Fitting a helical minibinder to a small secreted fungal protein

How do you grip a surface that mixes aromatic side chains with charges and exposed backbone? Nonpolar groups need close company, while polar groups need partners to replace the water they lose. That is the problem posed by this target, a small secreted protein from the Leotiomyceta fungi, or possibly one domain of it.

Target sequence: MFPASFAVTLLSILQHAHAQLNTVTTPSLNVTAIGAADGASTIECWQFGPFVSSSVPGVAGALGLFLGSSSNATFTVIPARFDGGLHNAPVPQFVYFTSGLVHITLPGSADDAWIHGGKYGLIVAADTRDVSALGHRTEYPSAADTVALQVPIAEGSTFEHRLLHRGACTAMEMSGF

The starting binder has 63 residues and three helices: RRKTLKELLDEMIEEVSEDGSEEEFMFMIEARQYLLRRGGDDDDEEIRELFREFYREFLERNR

The two are predicted to dock like this:
């Protein structure tokens, strides 16, 4: 039915995707991050951690990772099929999309990110106006609302992280938990 | 006008986001990135068939 080149192509995609999804290596938190370089926003993959065993009552022995102090957290409900347009992060922050869908694009790069709300919905937005002239664009093309918890980090924090690579995190990198 | 590979793959990502699990979404993101790096001249129907087979195989493996 299909040509031999199609069968080889399909097998290669399946093997590549399986390897990415099945590799679980370390208990670290990997998130797609909107950063900045040379005055322009970037999309990168950042690693925080590693996780440590918690001593907090109720979750003693569970894996935990302190993300820092925060104030002024915001719970945001974004309407279905919404165009957020071009903007900067107002402050350096974690953004956790609990549901919905966001597509993040850059005005000067082909790098982009698709983020589905839920288990893998955590990102960083750190492209404030002082480090990025144009910011980034968000589009919310889902037929449902997109819901986010925005958690600024404490003033003076630097988002201590390891840069894994340029571009959004891979599925394997984000699927640690 | 024929859609670019990126335009086609992004449409398929939106479809999976509505109908699939979070794991299916992440799997299809990985496939998208692979296909974008690979490039090629596949037409829309070839790409859609490839993703349907890929998705079907994912379901069988993760049942």
């Amino acid at each position: 039915m299909f040509p031999a080149s199609f069968a080889v192509t399909l097998l290669s995609i399946l093997q590549h995707a399986h390897a990415q999804l099945n590799t679980v290596t370390t208990p670290s938190l990997n998130v797609t991050a909107i950063g900045a370089a040379d005055g322009a926003s970037t999309i990168e993959c950042w690693q925080f951690g590693p996780f440590v065993s918690s001593s907090v009552p109720g979750v003693a022995g569970a894996l935990g990772l302190f993300l820092g102090s925060s104030s002024n957290a915001t719970f945001t409900v974004i309407p279905a099929r919404f165009d957020g347009g071009l903007h900067n992060a107002p402050v350096p922050q974690f953004v956790y999309f609990t549901s919905g869908l966001v597509h993040i694009t850059l005005p000067g790069s082909a790098d982009d990110a698709w983020i589905h709300g839920g288990k893998y919905g955590l990102i960083v937005a750190a492209d404030t106006r002082d480090v990025s002239a144009l910011g980034h664009r968000t589009e919310y093309p889902s037929a449902a609302d997109t819901v986010a918890l925005q958690v600024p980090i404490a003033e003076g924090s630097t988002f201590e992280h390891r840069l894994l690579h340029r571009g959004a995190c891979t599925a394997m990198e984000m699927s640690g938990f | 006008r024929r859609k670019t590979l990126k335009e086609l793959l992004d449409e398929m990502i939106e479809e999976v986001s509505e109908d699939g699990s979070e794991e299916e979404f992440m799997f299809m993101i990985e496939a998208r990135q692979y296909l974008l790096r690979r490039g090629g001249d596949d037409d829309d129907e070839e790409i859609r068939e490839l993703f349907r087979e890929f998705y079907r195989e994912f379901l069988e493996r993760n049942r």

The site includes the target's strand residues L101, W114 and H116, loop residues D112, Y120 and P141, and the helical A171. All structures and changes in binding described here come from computation, and none has been measured. Each trial mutates the baseline, meaning the best design so far. Mutations are always in the binder, and target residues are marked as such.

1. Is binding to the target predicted to be enhanced by E30F+R32M? No, greatly diminished. In the binder's second helix, E30 hydrogen-bonds to the backbone of target A171, while R32 forms a salt bridge with target D112 and lies against target W114. The variant has no reliable bound arrangement. Neither new side chain can make those polar interactions, a plausible cause, though the blame cannot be divided between them.

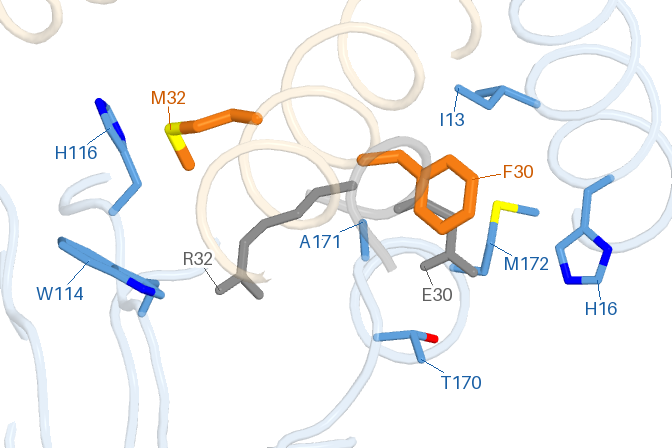
E30F+R32M near target W114, T170 and A171, with old side chains in gray, new ones in orange and target residues in blue. Throughout, dashed lines are the polar contacts of just the one model drawn; the text follows the consensus of the predictions, so the two can differ.

2. What should E30R+F58L do to complex formation? It is predicted to be disfavoured. R30 touches target A17 and A171 but lacks the glutamate's hydrogen bond, while position 58 in the third helix makes no lasting contact with either side chain. New contacts from binder E18 and Q33 do not rescue the variant. Replacing a hydrogen-bond acceptor with a long, positive donor is the likelier problem, but it is not tested alone.

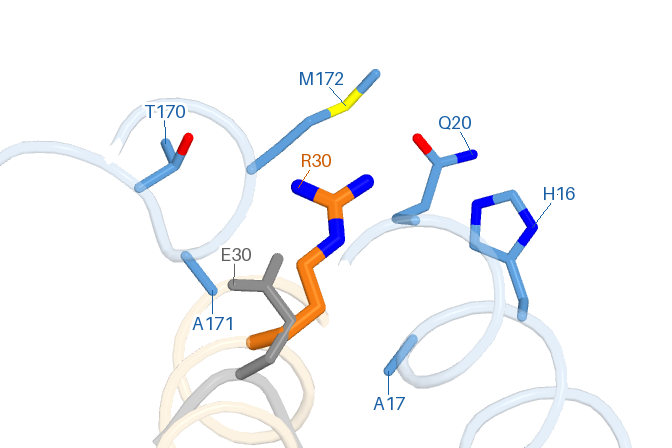
E30R beside target A17, Q20, T170 and A171.

3. What is the predicted binding consequence of D10F? Decline, and a steep one. D10, in the first helix, sits uncomfortably near the like-charged target D112, but it also touches and hydrogen-bonds to target W114. With phenylalanine, no convincing complex emerges. Relieving the repulsion apparently cannot pay for losing the bond or accommodating a ring.

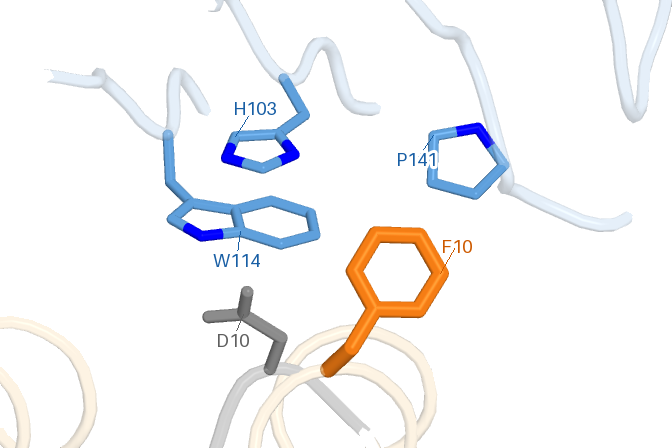
D10F with target H103, W114 and P141.

4. What's the expected effect of E30D on binding? Positive. Aspartate keeps the hydrogen bond to the backbone of target A171 and trades contact with target Q20 for T170. The binder repositions, and its E22 lets go of target G118 and K119. A carboxylate on a shorter, less flexible tether may hold this backbone at lower cost. E30D joins the baseline.

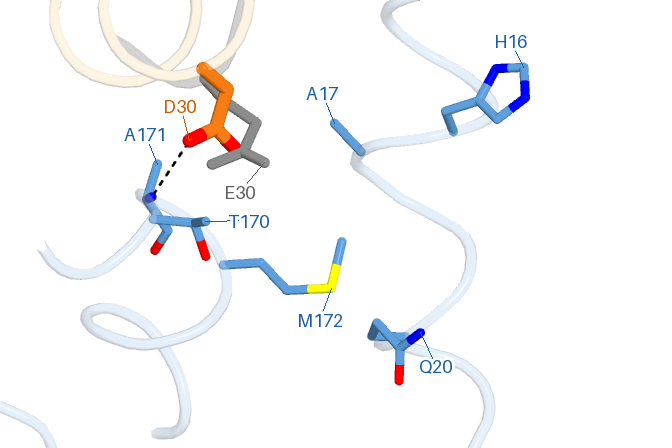
E30D among target Q20, T170, A171 and M172.

5. Does F25N+L50T enhance predicted binding? No, it diminishes it sharply. F25 in the second helix rests against target L101 and H116, and L50 in the third touches target F6. The variant cannot be placed on the target with confidence. Both mutations exchange a hydrophobic side chain for a smaller polar one, so lost nonpolar contact is a reasonable explanation, at either position or both.

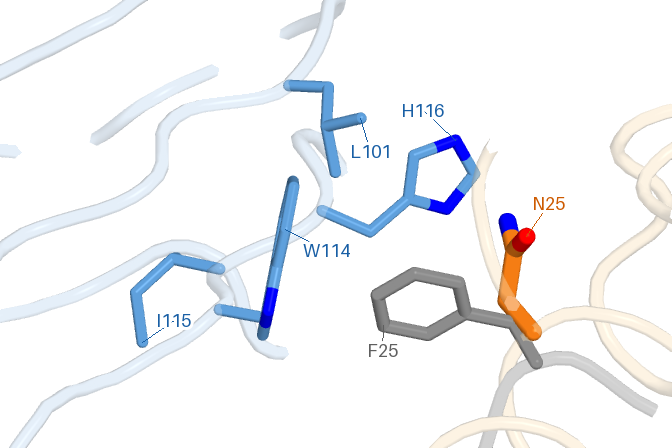
F25N near target L101, W114 and H116, with the variant overlaid on the earlier design's pose.

6. How should complex formation respond to E18K? It is predicted to be disfavoured. In the baseline, E18 of the first helix hydrogen-bonds to the backbone of target A143. Lysine finds no lasting partner, and gains elsewhere, binder E22 with target K119 and binder F25 with target I115, fall short. This loop seems to want an acceptor, which lysine's side chain cannot supply.

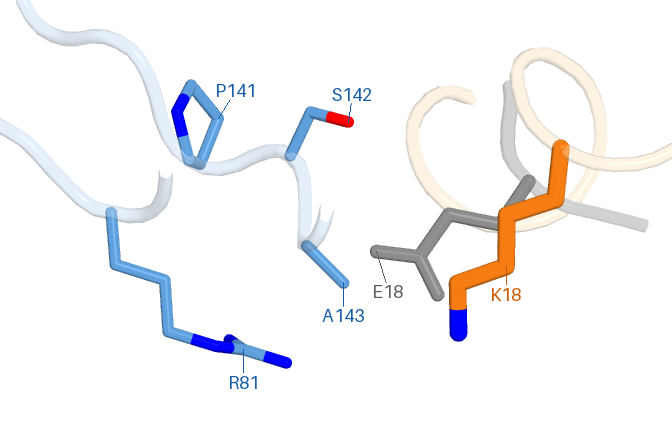
E18K near target R81, S142 and A143.

7. What verdict describes the modelled consequence of E18D for binding? Decline. Aspartate preserves the charge, yet only grazes target S142 and A143, and the hydrogen bond disappears. Together with the lysine result, this suggests that position 18 needs both an acceptor and enough length to deliver it. The same shortening that helps at position 30 hurts here.

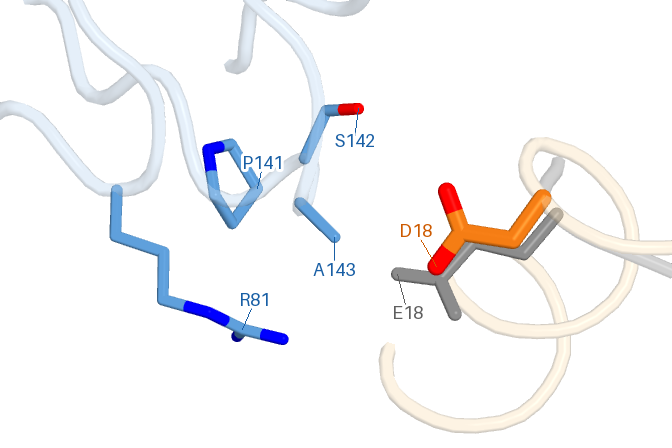
E18D beside the target loop containing P141, S142 and A143.

8. What's the predicted effect of F54V on binding? Neutral. F54, in the third helix, has no persistent contact in the current baseline. Valine picks up target A7 and L10, but these nonpolar contacts bring no clear benefit, so the baseline keeps phenylalanine.

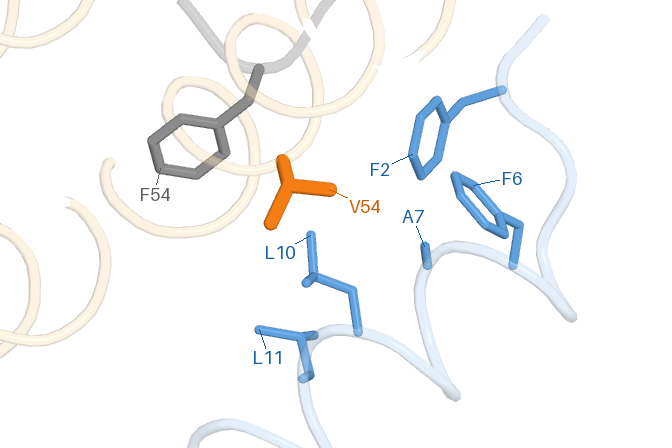
F54V near target F6, A7, L10 and L11.

9. Is the I13W+E14F variant expected to bind better? No, far worse. Both original residues lie in the first helix against target W114, and E14 also reaches target P141. With the two aromatics, the prediction settles on no dependable complex. Adding rings beside a tryptophan can look attractive, but this spot may lack room for one or both.

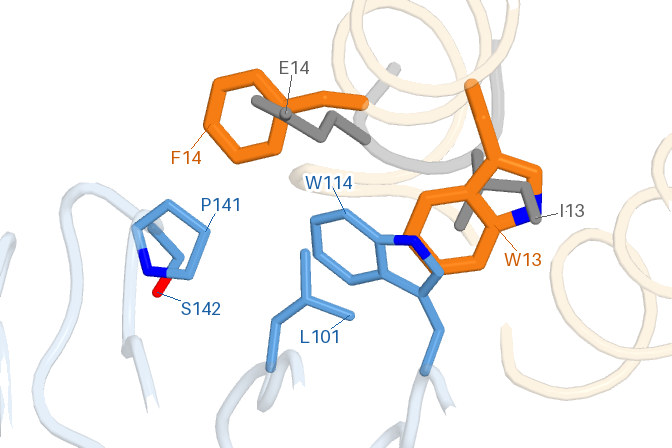
I13W+E14F around target L101, W114 and P141.

10. What is the outlook for complex formation with A31S? It is predicted to be strongly disfavoured. A31 in the second helix only brushes target I13, yet serine leaves the binder without a trustworthy placement. The contacts do not explain so large an effect. Serine favours helices less than alanine does, so the damage may lie within the binder itself.

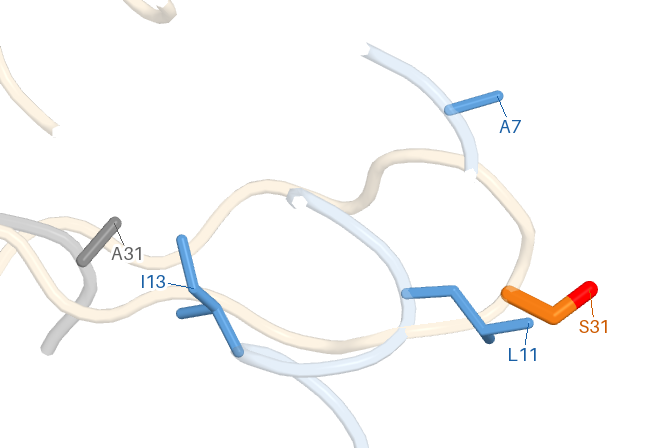
A31S near target A7, L11 and I13, with the variant superimposed on the earlier design's pose.

11. What does D10F+F25Y mean for predicted binding? Decline, by a wide margin. The baseline has D10 bonded to target W114 and F25 against target L101 and H116, whereas the variant gives no credible bound structure. D10F already had this effect alone on the starting design, so we learn little about whether position 25 tolerates tyrosine's hydroxyl.

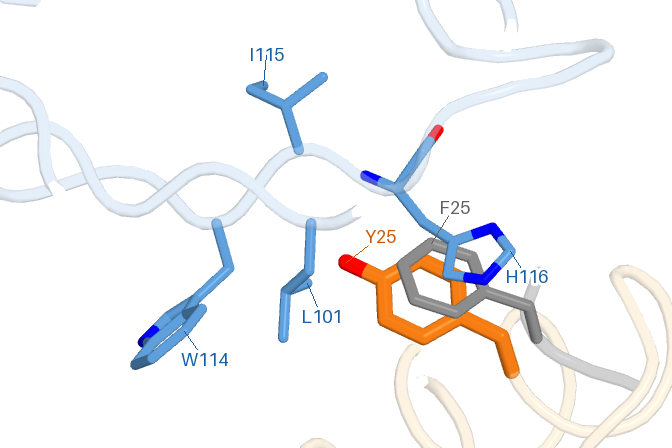
F25Y with target L101, W114, I115 and H116.

12. What effect is E57P computed to have on binding? Neutral. Neither the baseline's glutamate nor the proline keeps in touch with the target. Proline usually disrupts helices, but this position lies late in the third helix, where a disturbance may matter little to the interface. The mutation is not kept.

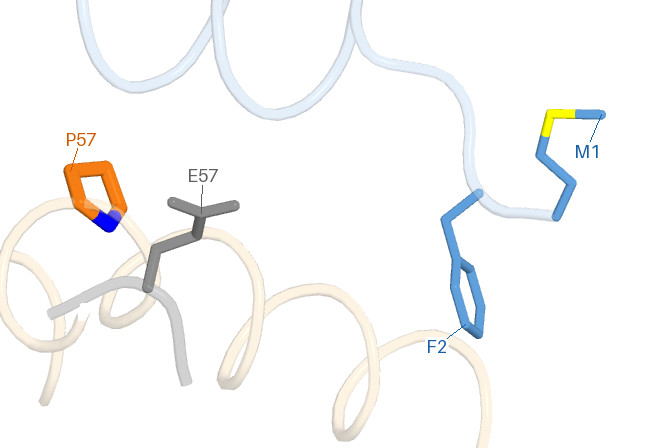
E57P with target M1 and F2.

13. Is predicted binding enhanced by I13Y? No, greatly diminished. Isoleucine sits against target W114, and with tyrosine no well-defined complex is found. This time the mutation stands alone, and it agrees with the earlier variant containing I13W. The position appears to suit a compact aliphatic side chain better than a large ring.

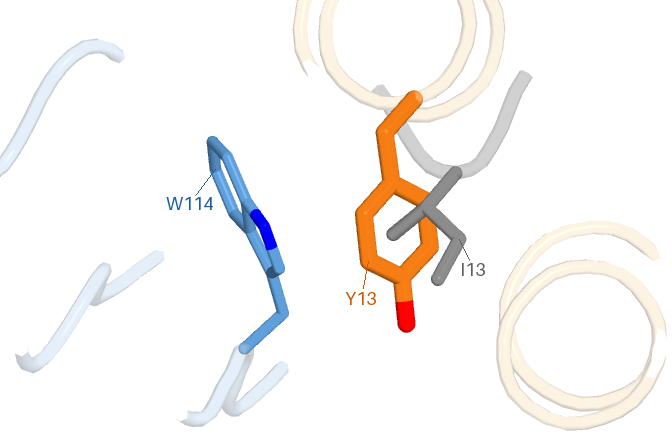
I13Y next to target W114.

14. What do you expect of complex formation with D30L? It is predicted to be heavily disfavoured. Leucine touches target A17 and A171 but gives up target T170 and the hydrogen bond to the A171 backbone. Binder Q33 gains contacts with target C169 and T170, and binder E22 bonds to target K119, without making up the loss. Leucine is shaped much like aspartate, so the carboxylate is probably what counts, consistent with the phenylalanine and arginine variants.

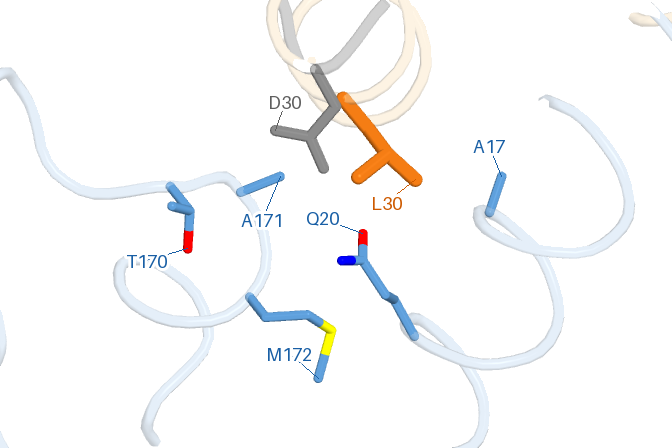
D30L among target A17, T170 and A171.

15. What is the predicted binding consequence of M26L+F54M? Improvement. In the second helix, L26 keeps methionine's contacts with target Y120 and A171 but drops target M174. Position 54 stays clear of the target before and after. The binder moves, and its F27, Y34 and L50 lose target L14, I13 and F6, respectively. These losses do not explain the gain. The less flexible leucine may fit its niche better, but neither mutation is tested alone. Both join the baseline.

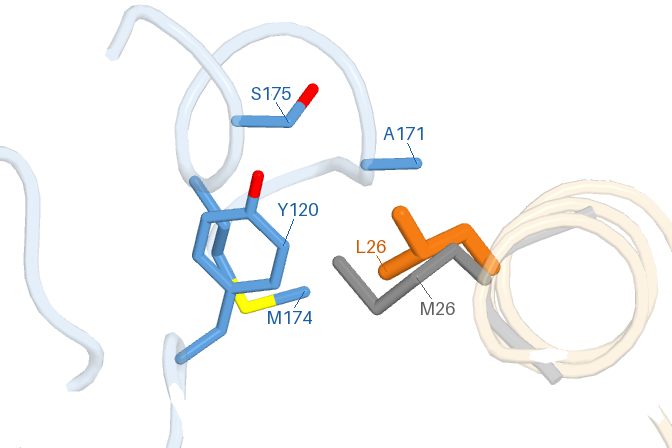
M26L beside target Y120, A171, M174 and S175.

16. What's the modelled effect of E14L+S17V on binding? Negative. In the first helix, L14 retains target P141 but loses target W114. V17 touches target L101 and H116, without the backbone hydrogen bond to H116 seen with serine, and the binder changes position. Either loss could be responsible, and the added hydrophobicity does not compensate. The baseline stands.

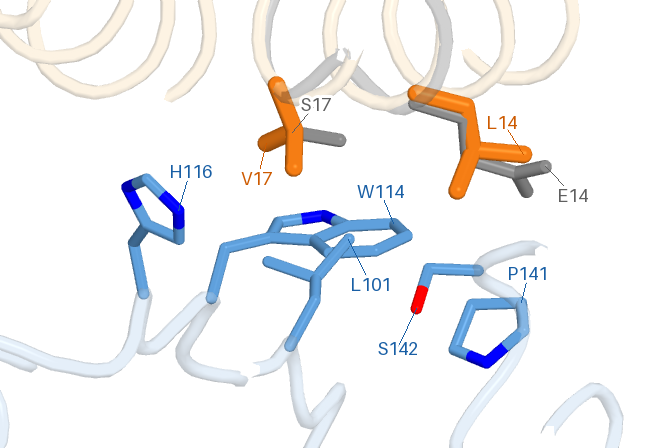
E14L+S17V near target L101, W114, H116 and P141, with the old binder overlaid on the new pose.

The best design overall carries M26L+E30D+F54M. It is predicted to bind far better than the start, through a confidently modelled interface.

Final sequence: RRKTLKELLDEMIEEVSEDGSEEEFLFMIDARQYLLRRGGDDDDEEIRELFREMYREFLERNR

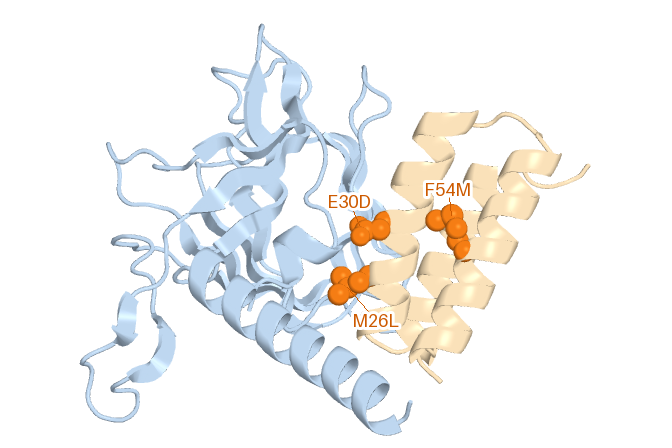
The whole final complex, with the target in pale blue, the binder in pale orange and side chains that differ from the start as orange spheres.

So what does this target want? The predictions favour an interface carried by the binder's first two helices and centred on target W114, which is surrounded by binder D10, I13, E14, F25 and R32. They favour keeping a hydrogen-bonding side chain at 10 and a compact aliphatic one at 13. Binder F25 and L26 supply nonpolar surface, the first against target L101 and H116 and the second against target Y120 and A171, with binder E22 also resting on that tyrosine. Binder R32 pairs with target D112, and binder S17 bonds to target H116. Positions 14, 17, 25, 26 and 32 change only in combinations, so their preferences are less certain.

The clearest predicted preference is for acidic side chains of matching length at the target's exposed backbone: aspartate at binder position 30 for target A171, and glutamate at 18 for target A143. The predictions argue against reversing those charges, putting leucine at 30, placing large rings at 10 or 13, or exchanging the alanine at 31 for serine. Positions 54 and 57 in the third helix appear tolerant, with little to gain from the single mutations tried there.